An antibody Fv against a Bathyarchaeota transcriptional regulator

An arginine stood on a helix in the middle of this binding site, offering both a positive charge and a long flank to lean on. The target was a transcriptional regulator from Candidatus Bathyarchaeota, or possibly one domain of it. All structures and changes in binding here were computed, not measured.

Target: MVRRSVLDAVNHELRLIRYRLDDIEKTLNIFTPKPVAVQDTALLQLPDHLRCSYLMVASKGECDAVAVSNQTGRCRAIESNYLNQLSRMGWLLKRREGRRVLFRLAPH

Starting Fv: VH: QVQLVESGGGVVKPGGSLRVSCVVSGFTFSYYLMHWVRQAPGKGLEWVSSISHNGAIINYAESVKGRFTISRDNAKNSLYLQMNSLRAEDTAVYYCARLTFSESAATWADPWGQGTLVTVSS VL: QAVVTQPPSVSGAPGQRVIISCTGSGSDIGAGTDVHWYQQLPGTAPKLLIYGNNKRASGVPDRFSGSKSGTSASLAITGLQAEDEADYYCQSYDDDNNVVFGGGTKLTVL

A model of the two together, with the target as the first chain:
């Protein structure tokens, strides 16, 4: 007999997985309306919190940490850290525009 | 067991070209950003270049821009560094290294190969 | 060239404690940026020692420890042993996320 708390935790994780799959499908549809094979399984190897930030940049286009924070609900300082880690890992391009720091997707 | 093996080092005259290679095993190469790092005899470590897991983002140290080209072949588990217009100051042991990360999002170079020596002399 | 500063050498007697510093300007070791440490024994490739400021790599004795405060990081080695004689490098990222190595520190065990 599985405890109720374990069942609740499993159901929570399943909802998060479904949400992430939906976000990935949206991102793929934005960039290519043609049939798309999954070309980059390395995305699945990212820690979940970094993948979330990456997908927000993919959805919004080039943006700063404030814009990502508004979408994810995590604070700006946390999102800034995640976006810089993604840049160091080679998932995002970083540039400065005055005082703003902007991130965008790497080309496929 | 994770392995990185560099090869292709040798002696070349200034202005010449050389290609070094790094063959990897023991992990899924196509998931990882790779670095080239060099060390001149008796000197410290100098980052040379990096290439993202799919080749989409490439960076070079200013000292090698326009002369060196990093590339990868994920089907062959191979990383390459084409070095053109070589200079005496390019003499070094060239290491390949994998960028590794954890759930805390820290990123570091691990493991490293044993290196291949490139000597540029007249 | 390298904008992250390490002392060129440090020394200590067996059993003692040594500290190797890694100091940058705000552009080279920023407040949210992790610092990593590598050990290079003579004639060998560098090996990861400390990652994420303070986490030991697999197989690294607990007498090696790391810390970071602001733009400065430290590697501490306690219970110094002859086998610790090596070159030590810190590594981080600058504000543009370029890889930066410190100049290296030669540790001599007296």
């Amino acid at each position: 007999m599985v405890r109720r708390s374990v069942l609740d935790a499993v159901n929570h994780e399943l909802r998060l997985i479904r949400y992430r799959l939906d976000d990935i499908e949206k991102t793929l549809n934005i960039f290519t309306p043609k049939p798309v094979a999954v070309q980059d399984t390395a995305l699945l190897q990212l820690p979940d919190h970094l993948r979330c930030s990456y997908l927000m940049v993919a959805s919004k286009g080039e943006c700063d940490a404030v814009a990502v924070s508004n979408q994810t609900g995590r604070c700006r300082a946390i999102e800034s850290n995640y976006l810089n880690q993604l840049s160091r890992m080679g998932w995002l391009l970083k540039r400065r525009e005055g005082r703003r720091v902007l991130f965008r997707l790497a080309p496929h | 067991q994770v392995q990185l093996v560099e090869s292709g080092g040798g002696v070349v005259k200034p202005g010449g070209s050389l290609r070094v290679s790094c063959v990897v095993s023991g992990f899924t190469f196509s998931y990882y950003l790779m670095h080239w790092v060099r060390q001149a005899p008796g000197k410290g470590l100098e980052w040379v270049s990096s290439i993202s897991h799919n080749g989409a983002i490439i960076n070079y140290a200013e000292s090698v821009k326009g002369r060196f080209t990093i590339s990868r072949d994920n089907a062959k588990n191979s990383l390459y560094l084409q070095m053109n217009s070589l200079r005496a100051e390019d003499t070094a042991v060239y290491y390949c290294a994998r960028l590794t990360f954890s759930e805390s999002a820290a990123t570091w170079a691990d493991p490293w190969g044993q290196g291949t020596l490139v000597t540029v002399s007249s | 060239q390298a904008v992250v500063t390490q002392p060129p050498s440090v020394s200590g007697a067996p059993g003692q404690r040594v500290i190797i510093s890694c100091t940058g300007s705000g552009s080279d070791i920023g407040a949210g940026t992790d610092v990593h440490w590598y050990q290079q024994l003579p004639g060998t490739a560098p090996k990861l020692l400390i990652y994420g400021n303070n986490k030991r790599a697999s197989g690294v004795p607990d007498r090696f420890s790391g810390s970071k405060s602001g733009t400065s990081a430290s590697l501490a080695i306690t219970g110094l042993q002859a086998e610790d004689e090596a070159d030590y490098y810190c590594q981080s990222y600058d504000d543009d996320n370029n890889v930066v190595f410190g100049g290296g520190t030669k540790l001599t065990v007296l």

Binder residues carry HC or LC, for heavy or light chain, and are numbered sequentially along each chain. Unprefixed residues, like that arginine, R88, are the target's. Each variant was built on the baseline, the best design up to that point.

The first variant combined HC A to G at position 56 with HC F to Y at position 101. The alanine had grazed A106 and P107, while the phenylalanine, in HC CDR3, lay against P47 and M89. Predicted affinity was higher than the starting design's. The tyrosine kept those contacts and added a hydrogen bond to the Q45 backbone, a plausible benefit of its hydroxyl. Both substitutions entered the baseline.

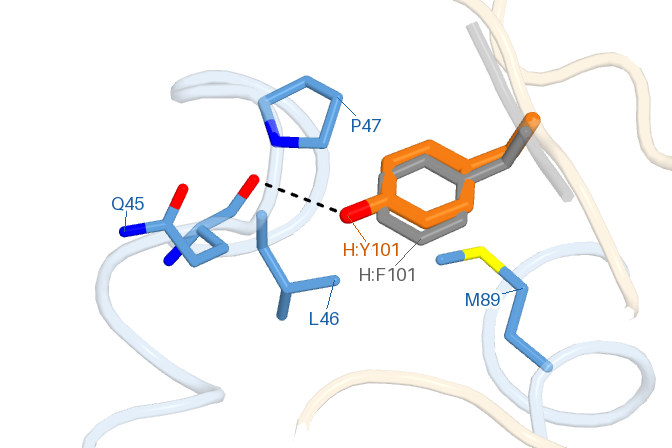
HC F to Y at position 101 near Q45, P47 and M89, with the old side chain gray, the new one orange and target residues blue. The close-ups each come from a single predicted structure, whose polar contacts are dashed; a bond that most other predictions lack is treated as absent in the text.

Next came HC E to D at position 103, LC D to N at 34 and LC N to L at 97. HC E103 had made a backbone hydrogen bond to H49, LC D34 had no steady contact, and LC N97 hydrogen-bonded to N84, S87 and R88. Predicted binding went down sharply, leaving no reliable pose. Leucine's side chain cannot hydrogen-bond, making it a likely culprit.

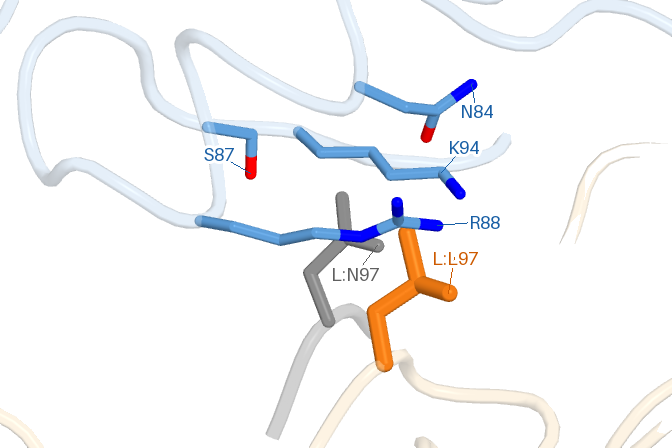
LC N to L at position 97, overlaid on the baseline pose near N84, S87 and R88.

Another variant took HC S to V at position 30, N to I at 54 and G to R at 56. The serine had brushed A42, the asparagine hydrogen-bonded to D40, and the glycine skimmed A106. The target was predicted to be bound far worse, with no trustworthy placement. Removing a polar partner from D40 may have contributed.

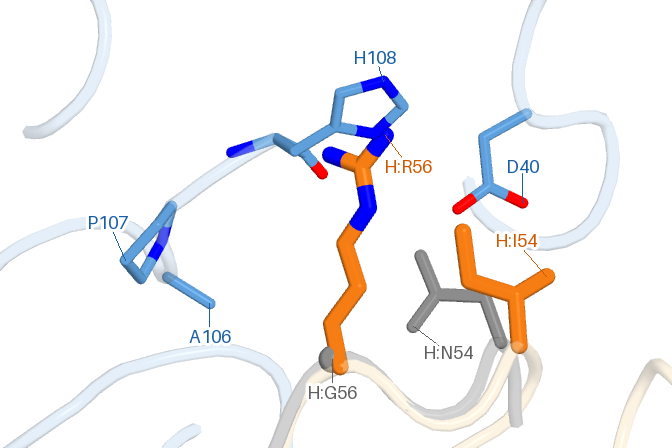
HC G to R at 56 and N to I at 54, overlaid on the baseline pose near D40, P107 and H108.

HC Y to F at position 31 was paired with LC Y to G at 93. The HC tyrosine had covered T41, A42 and Q45, and the LC tyrosine rested on R88. The pair severely compromised predicted affinity, and no convincing complex emerged. Losing a whole ring beside R88 seemed costlier than losing a hydroxyl.

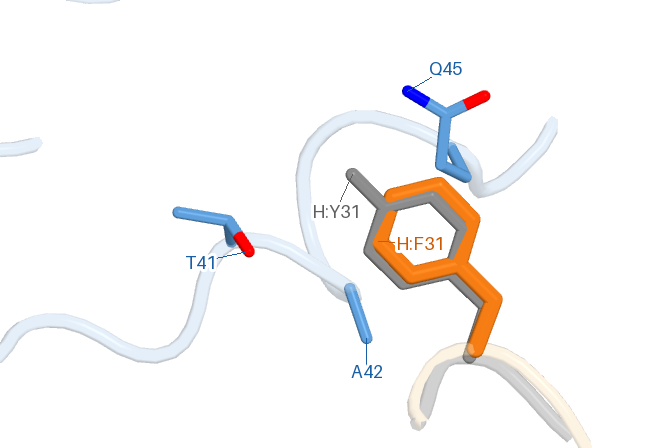
HC Y to F at position 31, overlaid on the baseline pose near T41, A42 and Q45.

LC D to S at position 34, which lacked a steady partner, accompanied LC N to Q at 97, the contact for N84, S87 and R88. Predicted affinity was much weakened, and the pose was uncertain. Glutamine keeps the amide but reaches farther, perhaps too far for this polar cluster.

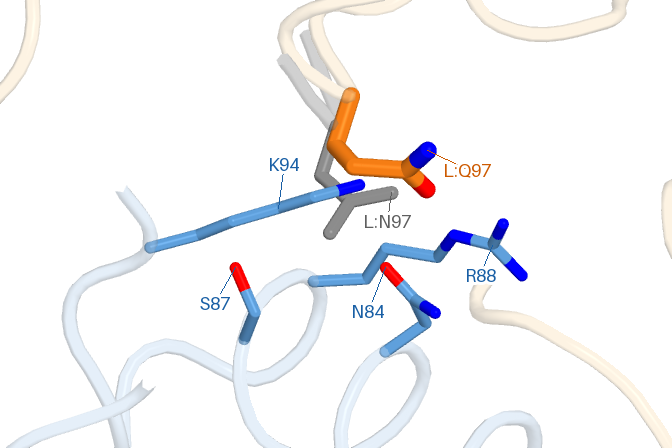
LC N to Q at position 97, overlaid on the baseline pose near N84, S87 and R88.

In HC CDR3, one variant made E to D at position 103, A to S at 106 and T to D at 107. The old residues had bonded to H49, grazed Q85 and leaned on M89, respectively. Predicted affinity was higher. HC D107 formed a salt bridge with R88, HC S106 and HC S102 gained backbone hydrogen bonds to Q85, and HC D103 lay against H49, although HC Y101 lost its bond to Q45. Charge pairing and a better-seated loop probably helped. All three were carried forward.

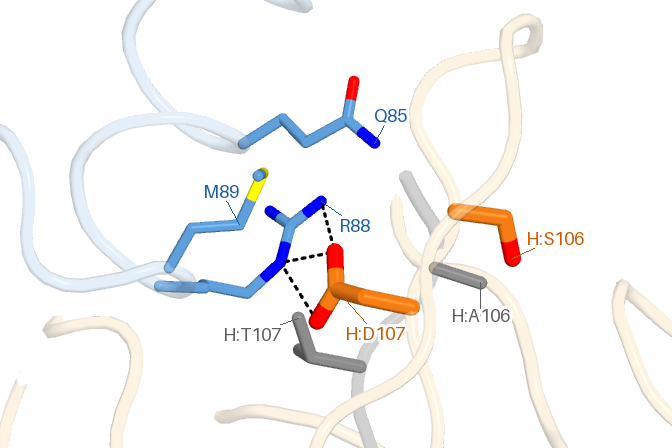
HC T to D at 107 and A to S at 106, beside Q85, R88 and M89.

Then came HC Y to L at position 31, I to F at 57 and Y to Q at 101. These had touched A42 and Q45, the G90 to L93 stretch plus A106, and P47 and M89, respectively. Modelled binding fell steeply, with no dependable pose. Crowding at HC 57 or losing the ring over M89 could each explain it.

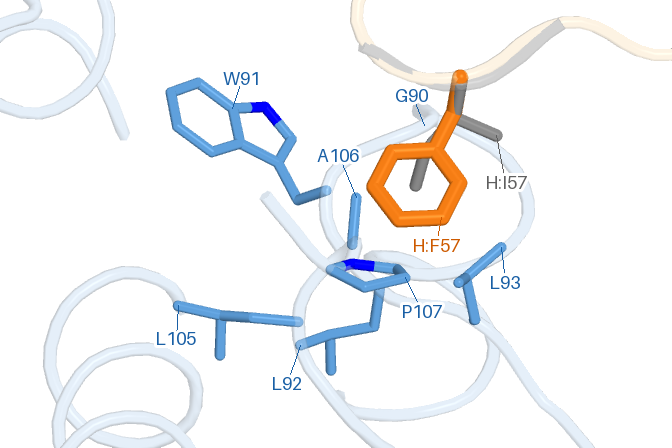
HC I to F at position 57, overlaid on the baseline pose near G90, W91, L93 and A106.

LC G to D at position 30, with no steady contact, joined LC Y to W at 93, the ring on R88. The target was predicted to be bound worse. Tryptophan still met R88, but HC CDR3 lost contacts with H49, N81 and Q85 while gaining P47. The larger ring may have nudged that loop.

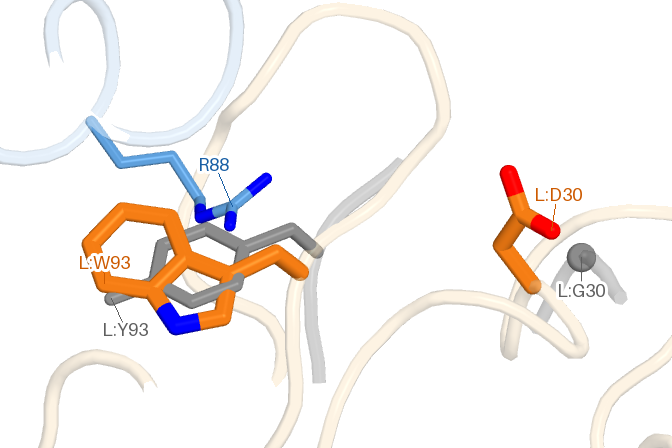
LC Y to W at 93 and G to D at 30, with R88.

HC G to N at position 55 and HC A to L at 109 replaced residues without steady target contacts. The substitutions spared predicted affinity, and the baseline stood. Neither new side chain engaged the target, which probably explained the tie.

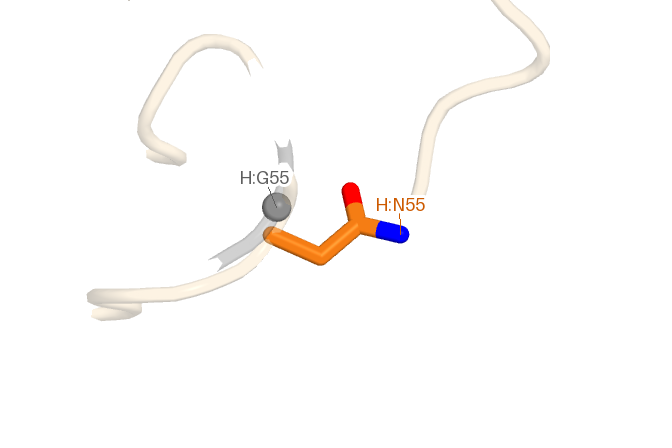
HC G to N at position 55, with no target residue close enough to draw.

The following variant combined HC I to E at position 57, HC D to Y at 103 and LC Y to W at 93, replacing contacts with the G90 to L93 stretch, H49 and R88. Predicted affinity was badly compromised. The Fv settled into a different pose, with HC Y103 reaching K26 and HC E57 only skimming the target. A charge probably suited the largely nonpolar patch around L93 poorly.

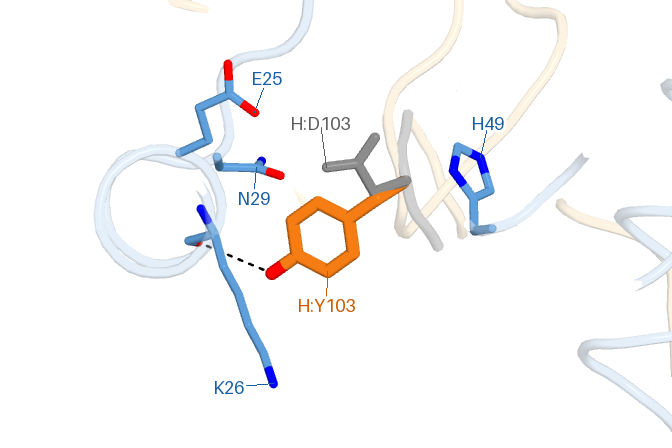
HC D to Y at position 103 near K26 and H49, with the old binder overlaid on the new pose.

HC Y to Q at position 31, over A42 and Q45, came with HC S to E at 106, whose backbone bonded to Q85. Predicted affinity was far lower, and no credible pose remained. A longer, acidic side chain next to HC D107 may have unsettled the loop.

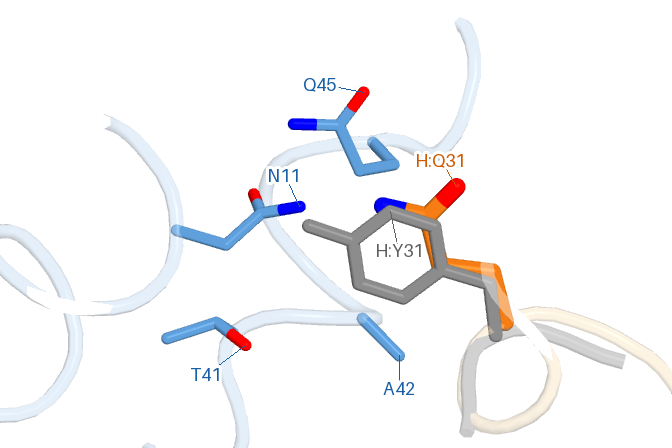
HC Y to Q at position 31, overlaid on the baseline pose near T41, A42 and Q45.

HC G to N at position 55, clear of the target, returned alongside LC Y to W at 93, on R88. Computed binding dropped steeply, without a reliable pose. The asparagine had been tolerated earlier, so suspicion fell on the tryptophan.

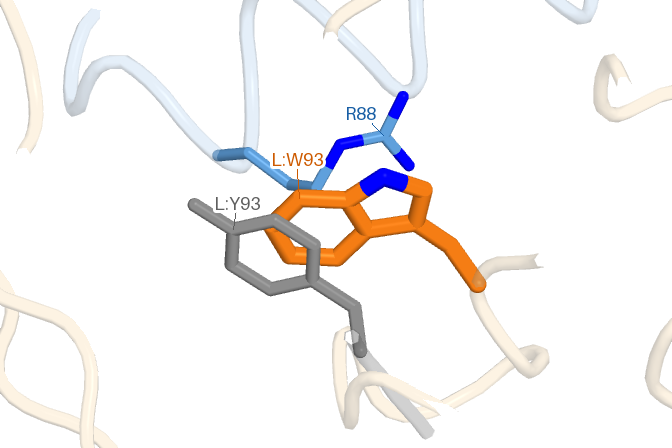
LC Y to W at position 93, beside R88.

HC Y to N at position 31 and HC I to V at 57 shrank the residues facing A42 and Q45, and G90 to L93. The target was predicted to be bound about as well, so the baseline stayed. Asparagine still touched Q45, and valine kept G90 and L93. Apparently the ring at HC 31 was dispensable in this pairing.

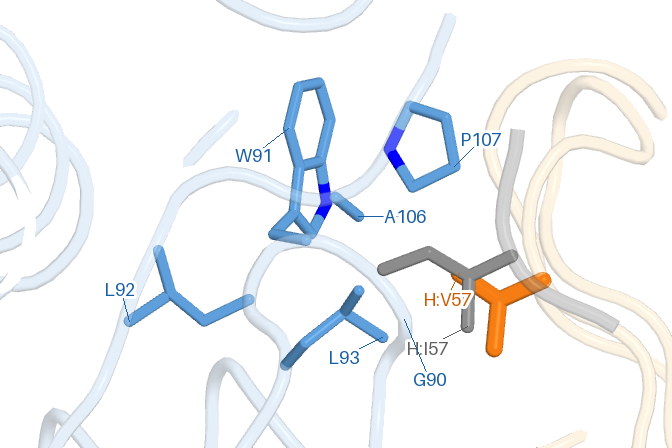
HC I to V at position 57, near G90, W91, L92 and L93.

HC S to H at position 106 and LC N to G at 97 replaced the partners of Q85 and of N84, S87 and R88. They greatly compromised predicted affinity, leaving the pose unresolved. Glycine has no side chain for hydrogen bonding, though the bulky histidine could also have interfered.

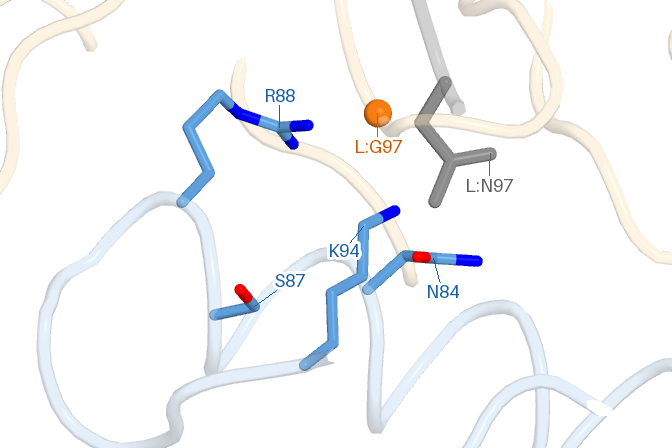
LC N to G at position 97, overlaid on the baseline pose near N84, S87 and R88.

Another variant combined HC G to R at position 56, I to V at 57 and A to L at 109. The glycine had skimmed A106, the isoleucine covered G90 to L93, and the alanine had no steady contact. Predicted affinity improved, and all three were kept. The arginine lay along P107 and H108 and hydrogen-bonded to the H108 backbone. Its companions had each appeared in neutral variants, making it the likeliest contributor, though its own earlier appearance showed that context mattered.

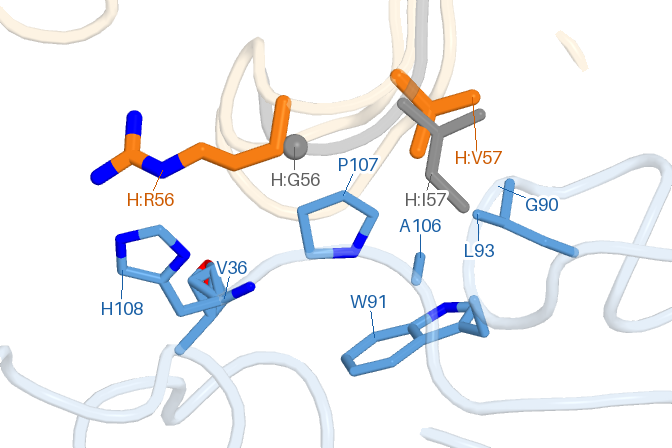
HC I to V at 57 and G to R at 56, near G90, L93, P107 and H108.

HC A to S at position 105 was paired with LC Y to S at 93. The alanine had touched N81 and Y82 and bonded to Q85 through its backbone, and the tyrosine rested on R88. Predicted affinity was lower. HC S105 kept only Y82, LC S93 scarcely reached R88, and LC D95 and LC D96 lost their hold on R96. Removing the ring may have loosened LC CDR3.

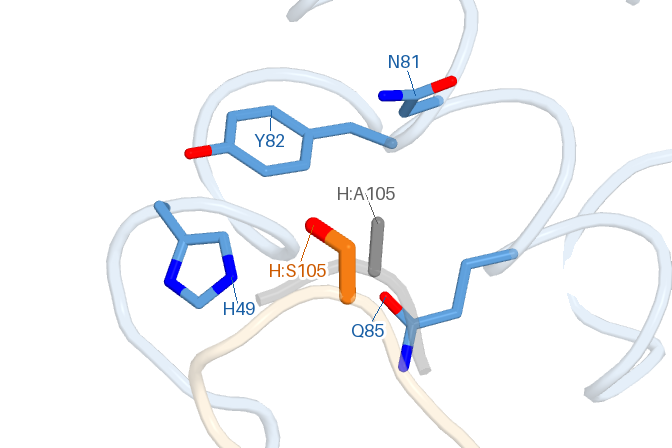
HC A to S at position 105, near H49, N81, Y82 and Q85.

The best design was therefore the baseline that acquired HC R56, V57 and L109. It had a confidently modelled interface and was predicted to bind far better than the start.

Final Fv: VH: QVQLVESGGGVVKPGGSLRVSCVVSGFTFSYYLMHWVRQAPGKGLEWVSSISHNGRVINYAESVKGRFTISRDNAKNSLYLQMNSLRAEDTAVYYCARLTYSDSASDWLDPWGQGTLVTVSS VL: QAVVTQPPSVSGAPGQRVIISCTGSGSDIGAGTDVHWYQQLPGTAPKLLIYGNNKRASGVPDRFSGSKSGTSASLAITGLQAEDEADYYCQSYDDDNNVVFGGGTKLTVL

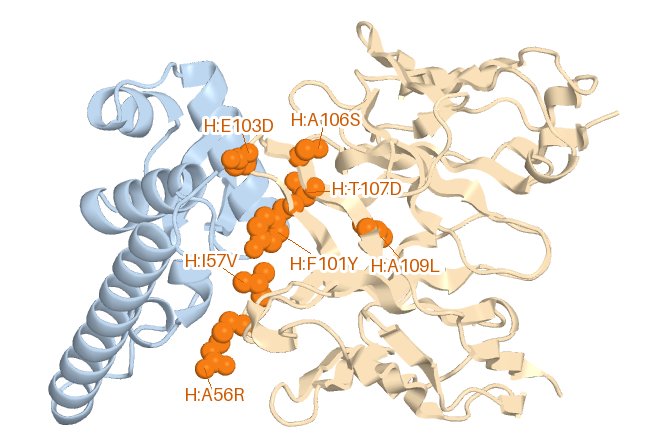
The final complex, with the target pale blue, the binder pale orange and side chains that differ from the start as orange spheres.

The predictions favored surrounding R88 with an aspartate at HC 107, a tyrosine at LC 93 and an asparagine at LC 97, which also bonded to N84. Along that helix, they favored small residues at HC 105 and 106, with backbones bonding to Q85. M89 was covered by HC L33, HC L99 and the ring of HC Y101. At the edges, the preferred designs had a branched nonpolar residue at HC 57, an arginine at HC 56 reaching H108, HC H53 bonding to D40, and LC D96 pairing with R96.

The models argued against replacing LC Y93 or LC N97, putting bulk at HC 106, or placing a ring or charge at HC 57. Since substitutions always came in groups, each of these preferences remains an inference.